How does a helical minibinder grip a surface that mixes greasy side chains with amides, acids and exposed backbone? It has to cover the nonpolar patches without leaving polar groups short of partners. That is the problem posed by the strands and loops of this target, a bacterial ricin B lectin domain-containing protein.

Target: MSIARVLSATALAAGLLVSFRSEALDIVGVFQMRLDNNASKCLDFTAGDMSNNVTLQLWGCANNYNHQLWWVYGLPYAGNDQIRVMFQNFNNATCIAVENDSIANGARLVQRICDVNNPSQQWIRLTRGPNMGDRSKFMNIRSGKCMDAPYSSNGTVLQQWDCASASYWPQQMFRGTFIPVQGPPIWPL

Starting binder: RSKEERIKEAIERFEQQIKFAYTLYKIYKKGKSKEEAFRFFILQLRHISPLYEKYIEKLEKEE

Folding the sequences together gives this model.
């Protein structure tokens, strides 16, 4: 009972947040985002200032590190199971965007002031297909390209790149860890 | 750019973040209760405000 209740409550909270919020109009939750299941590397904004063009990077995952925590918002998208999301960084409240709203392969991912109407800051969360498990790919609404880590080392700058057709392509695959929100102004109001 | 201009820009960015939070509120209240959507709007403001307070204080100290 207690293990099942703890797992059920955690899975229910994550499942309810994902399920209700991924039905186009909800917050998905707060997550740390890892590069594929076996990577010890997390999505990270390296600078604390709010200016545009600070790059999104990979960095060794750390507990309770606001640079690696993301509000993940679900937004409405075209009437089917597809979920449009935005990623807002906990440390500086900026969103993951493609630099200069580019549609090119290799364009860097950067921080920008969140704008719900800017498609370069909006990502379709792709979870279906063989070998996906609990992995996600993120396809940019403006470019149709995928979030891509060309390397897996600390300091790797995230880019967009043509979405791989292979059923398993770990440089474009990510796993989210649900994080109970702690500290001001976050949890619970 | 002068310190004063950078502080004005920071205030404008804060206004943009408040507008973002309000736009999310408008979207979410259509699919959730008005009370839930408003609670989330307040959560966002409570998250964003201290970040901008801290950033503006940093800019004020740079000279």
């Amino acid at each position: 009972m207690s293990i099942a209740r703890v797992l059920s409550a955690t899975a229910l909270a994550a499942g309810l947040l994902v399920s209700f919020r991924s039905e186009a109009l909800d917050i998905v939750g707060v997550f740390q985002m890892r590069l594929d299941n076996n990577a010890s590397k997390c999505l990270d904004f390296t600078a604390g200032d709010m200016s545009n063009n600070v790059t999104l990077q990979l960095w060794g995952c750390a507990n309770n590190y606001n640079h690696q925590l993301w509000w993940v918002y679900g937004l409405p998208y075209a009437g089917n199971d597809q979920i449009r999301v935005m990623f807002q960084n906990f440390n500086n409240a900026t969103c993951i965007a493609v630099e200069n709203d580019s549609i090119a392969n290799g364009a860097r991912l950067v921080q920008r002031i969140c704008d719900v109407n800017n498609p370069s800051q909006q990502w379709i969360r792709l979870t279906r297909g063989p070998n996906m498990g609990d992995r996600s790919k993120f396809m940019n609404i403006r470019s149709g390209k995928c979030m891509d880590a060309p390397y897996s080392s600390n300091g790797t700058v995230l880019q967009q790149w043509d979405c791989a057709s292979a059923s398993y392509w770990p440089q474009q695959m990510f796993r989210g860890t649900f994080i109970p929100v702690q500290g001001p102004p976050i949890w619970p109001l | 750019r002068s310190k004063e201009e950078r502080i004005k820009e920071a205030i404008e960015r804060f206004e943009q973040q408040i507008k973002f939070a309000y736009t999310l509120y408008k979207i979410y209240k259509k699919g959730k209760s008005k009370e839930e959507a408003f609670r989330f709007f307040i959560l966002q403001l409570r998250h964003i405000s201290p970040l901008y307070e801290k950033y503006i204080e940093k800019l004020e100290k740079e000279e």

All structures and outcomes here are predictions from a model, plausible but untested by experiment. Each mutant is built on, and compared with, the best design so far, the incumbent. Mutations are always in the binder, and the contact partners named belong to the target.

## Two ring swaps

What happens with Y28N/H47Y? Binder Tyr28 rests on the target's Leu25, Asp26 and Ile27 and hydrogen-bonds to Gly74's backbone, while His47 bonds to Trp71 and Phe90's backbone.

The mutant ranks worse, with no reliable placement on the target. Asparagine probably cannot replace Tyr28's broad ring, but either mutation could be responsible.

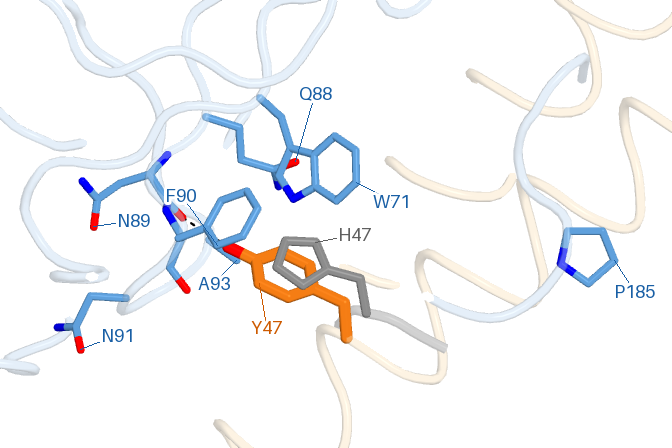
H47Y near the target's Trp71 and Phe90, with the old side chain gray, the new one orange and target residues blue. These views use one predicted model apiece and draw its polar contacts as dashes; the text goes by what most predictions agree on, which may be fewer bonds.

## Along the second helix

Can Q44F/I48N/Y55W improve the fit? Gln44 hydrogen-bonds to the target's Tyr73 and Gln88, Ile48 grazes Ala93, and Tyr55 lies against Asp49 and Met50.

It ranks far worse, and its position is uncertain. Phenylalanine cannot make Gln44's hydrogen bonds, one plausible cost among these changes.

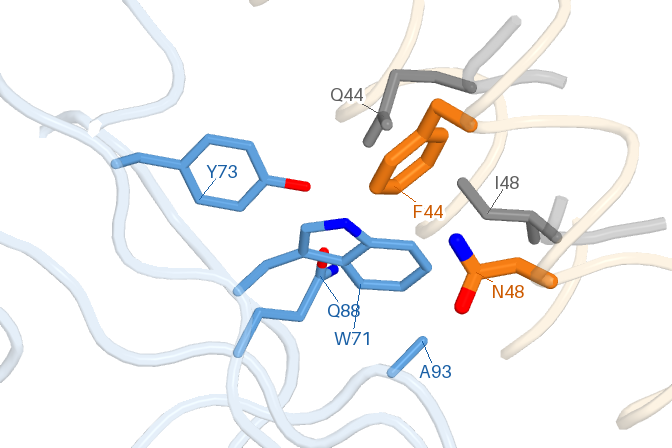
Q44F and I48N beside the target's Tyr73, Gln88 and Ala93.

## A hydroxyl and a sulfur

Is there room for F20Y/L51M? Phe20 nestles among the target's Tyr73, Met86, Cys114, Asp115 and Val116; Leu51 meets Asn91, Asn92 and Ala93.

The result is far worse, with no dependable pose. Phe20's niche may not accommodate a hydroxyl, though L51M could contribute.

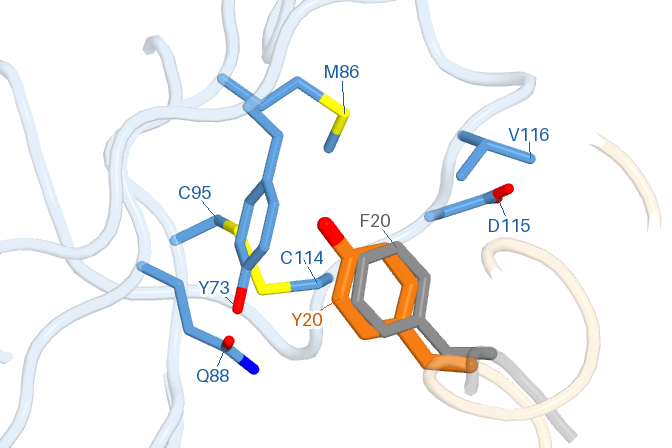
F20Y among the target's Tyr73, Met86 and Val116.

## Smaller side chains

How does R39H/F40N/Q44A fare? Arg39 has no lasting partner, Phe40 covers the target's Ile27, Trp71 and Tyr73, and Gln44 bonds to Tyr73 and Gln88.

This mutant ranks worse and cannot be placed with confidence. Losing Gln44's bonds or putting an amide against a greasy patch could each explain it.

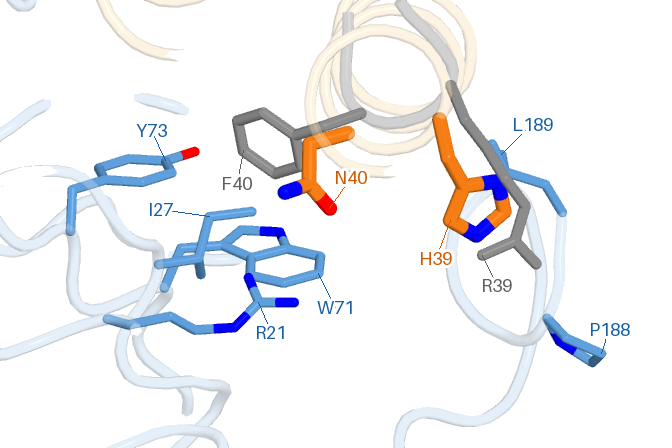
F40N and R39H, overlaid on the earlier pose, near the target's Ile27, Trp71 and Tyr73.

## An indole at 51

What about Q16L/K32R/L51W? Gln16 touches the target's Ile113, Lys32 forms a salt bridge with Asp26, and Leu51 sits by Asn91 through Ala93.

It ranks worse. Leu16 keeps Ile113, and Trp51 reaches Met50 and bonds to Asn91's backbone, but Arg32 leaves Asp26 for Trp187. The added contacts may not repay the lost salt bridge.

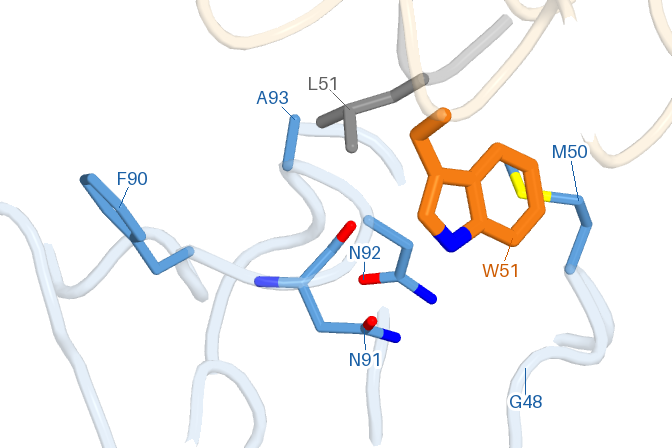
L51W beside the target's Met50, Asn91 and Asn92.

## A charge and a ring

Does E36K/H47Y help? Glu36 has no steady partner, and His47 bonds to the target's Trp71 and Phe90.

It ranks better and becomes the incumbent. Tyr47 hydrogen-bonds to the backbone of Asn89, Phe90 and Ala93 and lies against Phe90, Ala93 and Trp187. Its longer reach is the likely benefit, although Lys36, making no steady contact, could act through charge. This casts suspicion on Y28N in the first mutant.

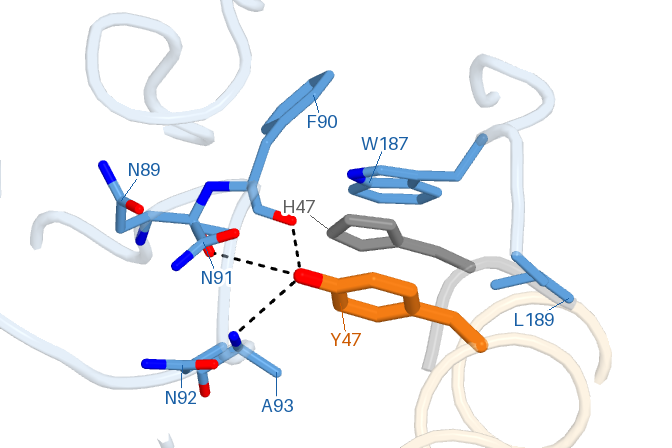
H47Y near the target's Asn89, Phe90, Ala93 and Trp187.

## Trimming 13 and 51

Can the binder afford R13Q/L51A? In the incumbent, Arg13 bonds to the backbone of the target's Met50 and touches Ile113, while Leu51 touches Asn92.

The mutant ranks worse. Gln13 keeps only Ile113 and Ala51 keeps Asn92, but the binder shifts, drawing Phe20 off Met86 and Asp115. The shorter side chains may brace it less well.

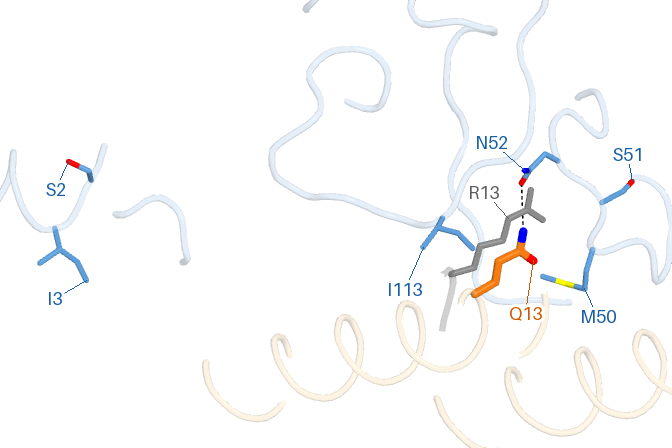
R13Q near the target's Met50 and Ile113.

## Both helices and the loop

What does R13I/G31A/L43Q do? Arg13 spans the target's Met50 and Ile113, Gly31 brushes Ala24, and Leu43 lightly meets Trp71 and Pro185 through Trp187.

It ranks far worse. Ile13 contacts Met50 and Ile113, Ala31 meets Leu25, and Gln43 skims Ile186 and Trp187. The pose moves and Gln44 loses its bond to Gln88, a possible cost that cannot be assigned to one mutation.

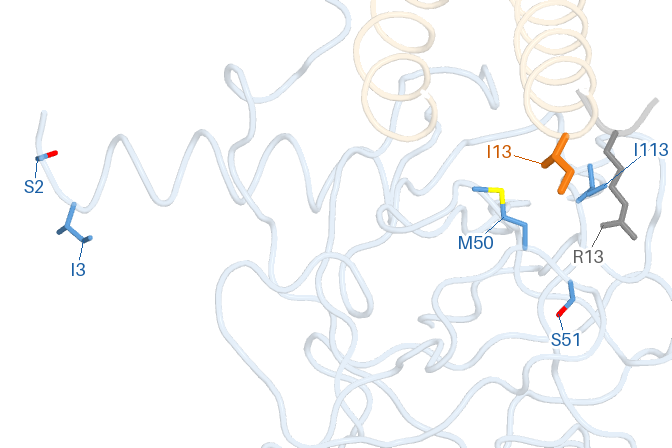
R13I beside the target's Met50 and Ile113.

## Glycine in a helix

Does R46G matter, when Arg46 has no steady hold on the target?

On its own, it ranks worse. Gly46 makes no steady contact either, so contacts offer no explanation; glycine may loosen the helix.

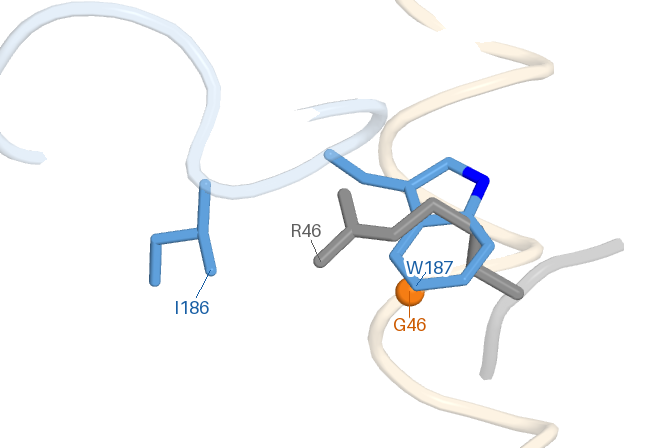
R46G with the target's Ile186 and Trp187.

## An acid at 23

What comes of T23D, where the threonine leans on the target's Val116?

The mutant ranks better and takes over as incumbent. Asp23 touches the same valine and gains no partner, leaving the improvement unexplained by contacts.

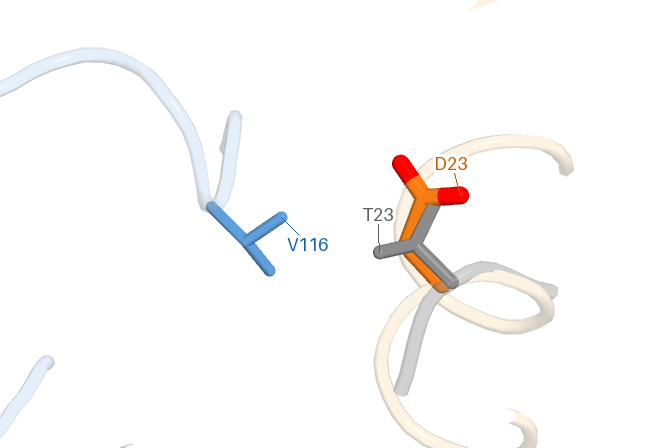
T23D next to the target's Val116.

## Methionine, leucine and glycine

How do R13M/F40L/R46G work together? Arg13 engages the target's Met50 and Ile113, Phe40 covers Ile27, Trp71 and Tyr73, and Arg46 has no partner.

Together they rank better, and all are carried forward. Met13 lies against Met50 and Ile113, Leu40 only grazes Tyr73, and Gly46 remains free. A flexible, nonpolar chain plausibly suits those two greasy partners. Since R46G ranked worse alone, the gain probably comes from the other mutations, which are not separated.

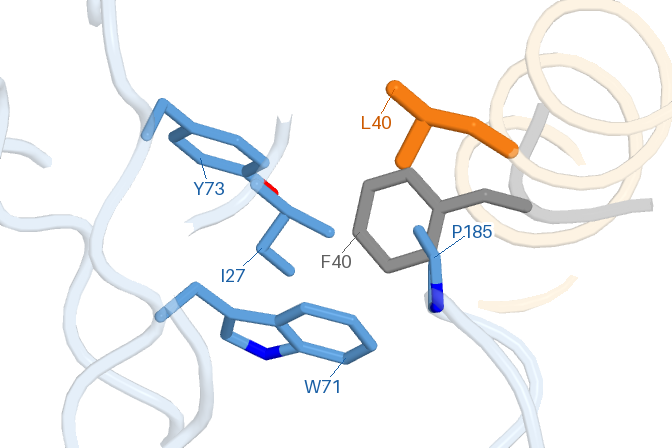
F40L near the target's Ile27, Trp71 and Tyr73.

## Three polar side chains

Will Q17M/K32E/Y55M suit the site? Gln17 bonds to the backbone of the target's Ala93 and touches Ile113. Lys32 now lacks a steady partner, and Tyr55 lies on Asp49 and Met50 while bonding to Ser51.

It ranks worse. Both methionines make contact but give up the hydrogen bonds, and Glu32 approaches the like-charged Asp26. Gln44 also loses Gln88. Any of these could hurt.

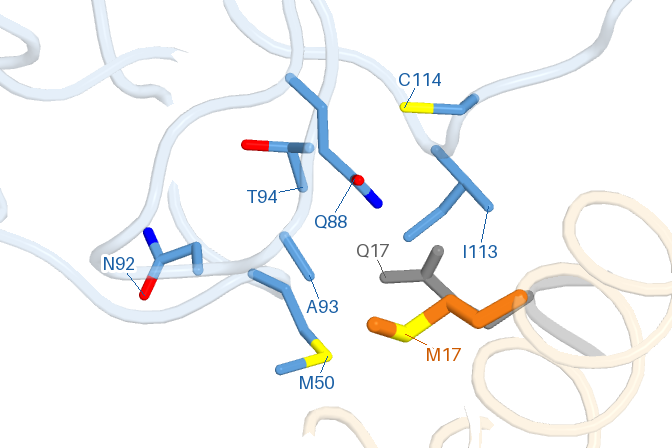
Q17M among the target's Met50, Ala93 and Ile113.

## Position 55 alone

What does Y55M do by itself, replacing the ring that meets the target's Asp49, Met50 and Ser51?

Again the ranking is worse. Met55 keeps only Met50, suggesting that tyrosine's pairing of a flat ring with a hydroxyl suits this partly polar loop.

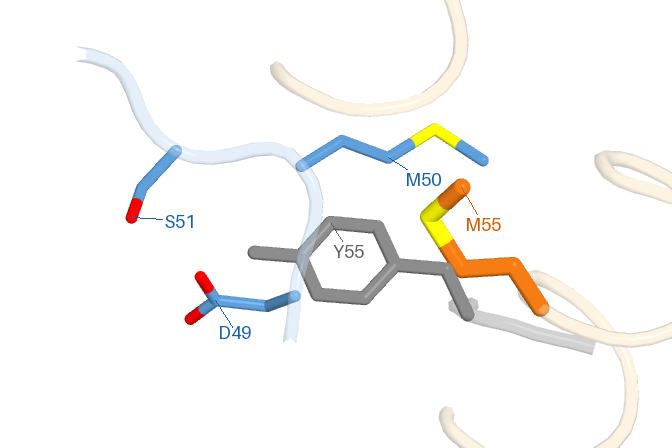
Y55M beside the target's Asp49, Met50 and Ser51.

## Valine at 20

How does F20V change things, given Phe20's seat among the target's Tyr73, Met86 and Cys114 through Val116?

It ranks far worse, and no trustworthy pose emerges. Valine is probably too short to fill the niche. Taken with the earlier tyrosine mutant, this suggests a need for a large, wholly nonpolar ring.

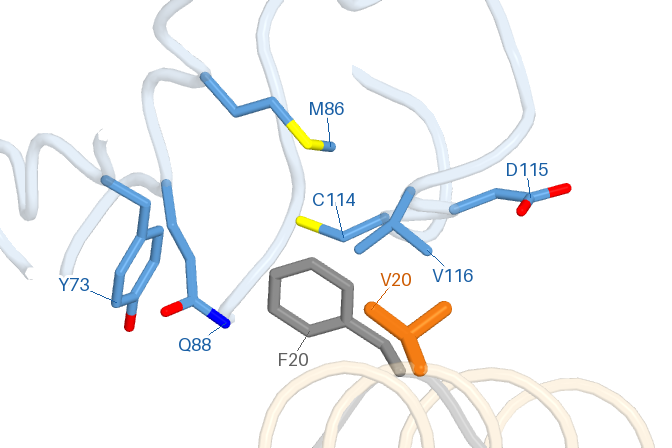
F20V, overlaid on the earlier pose, near the target's Tyr73, Met86 and Val116.

## Exchanging nonpolar shapes

Does shape matter in M13I/L43M? Met13 touches the target's Met50 and Ile113, and Leu43 touches Ile186.

The mutant ranks worse. Ile13 keeps both partners and Met43 moves to Trp71 and Pro184, but Gln17 loses Ile113 and Gln44 loses Gln88. Both losses accompanied the earlier Ile13 mutant, so branching here may disturb the fit, though position 43 changed both times too.

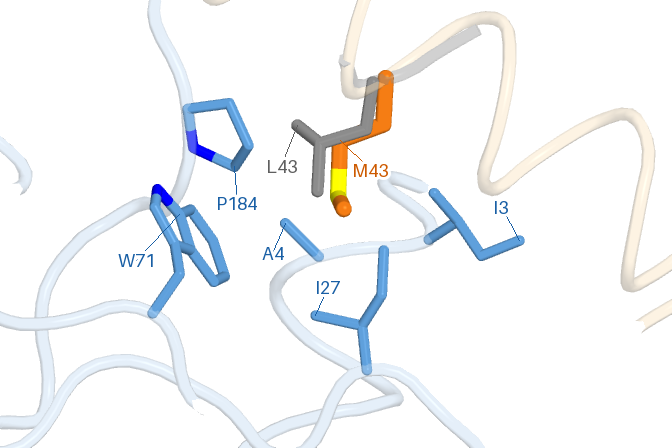
L43M, with the old binder overlaid on the new pose, near the target's Trp71 and Pro184.

## A ring in the loop

What does K32F bring, at a position with no steady target partner?

The ranking is about the same, and the incumbent stays. Phe32 reaches the target's Leu25, but this contact appears to add little.

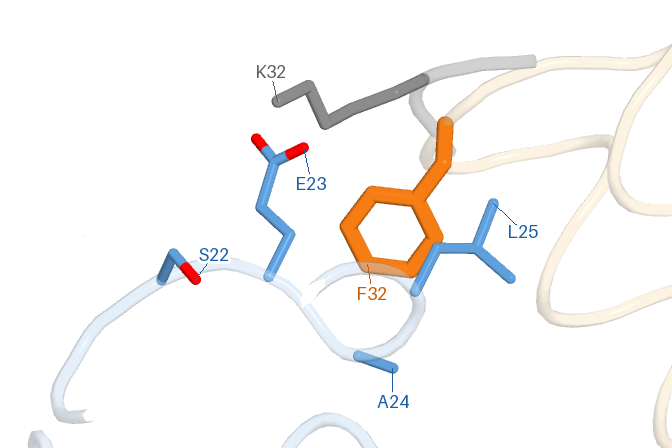
K32F near the target's Leu25.

## What this target wants

The best design carries R13M/T23D/E36K/F40L/R46G/H47Y. It ranks far better than the start, with a confidently predicted interface.

Final binder: RSKEERIKEAIEMFEQQIKFAYDLYKIYKKGKSKEKAFRLFILQLGYISPLYEKYIEKLEKEE

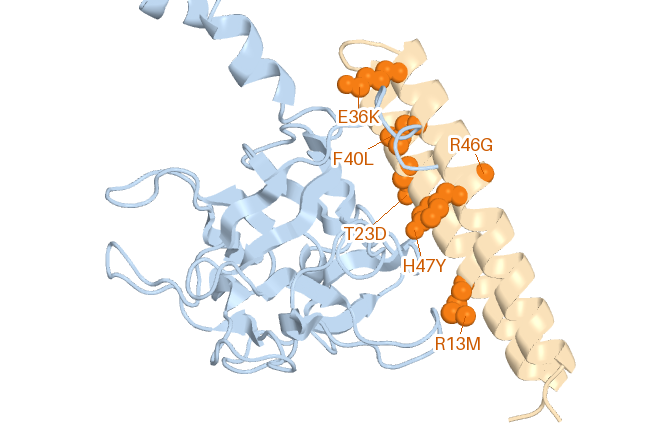
The final complex, with the target pale blue, the binder pale orange and changed side chains as orange spheres.

The predictions favor phenylalanine at binder position 20, filling the niche by the target's Tyr73 and Met86, and tyrosine at 55, meeting Asp49 through Ser51. Aspartate is preferred to threonine at 23, for unclear reasons.

Evidence from combined mutations also favors tyrosines at 28 and 47 and glutamines at 17 and 44, all hydrogen-bonding to the target, mostly to its backbone except for Gln44, which engages Tyr73 and Gln88. Methionine appears to suit 13, between the target's Met50 and Ile113, and leucine remains the choice at 43 and 51.

The predictions discourage shrinking Phe20 or replacing Tyr55 with methionine and, less certainly, giving up those hydrogen bonds or placing an acid near the target's Asp26. Extra contacts alone do not ensure a better rank.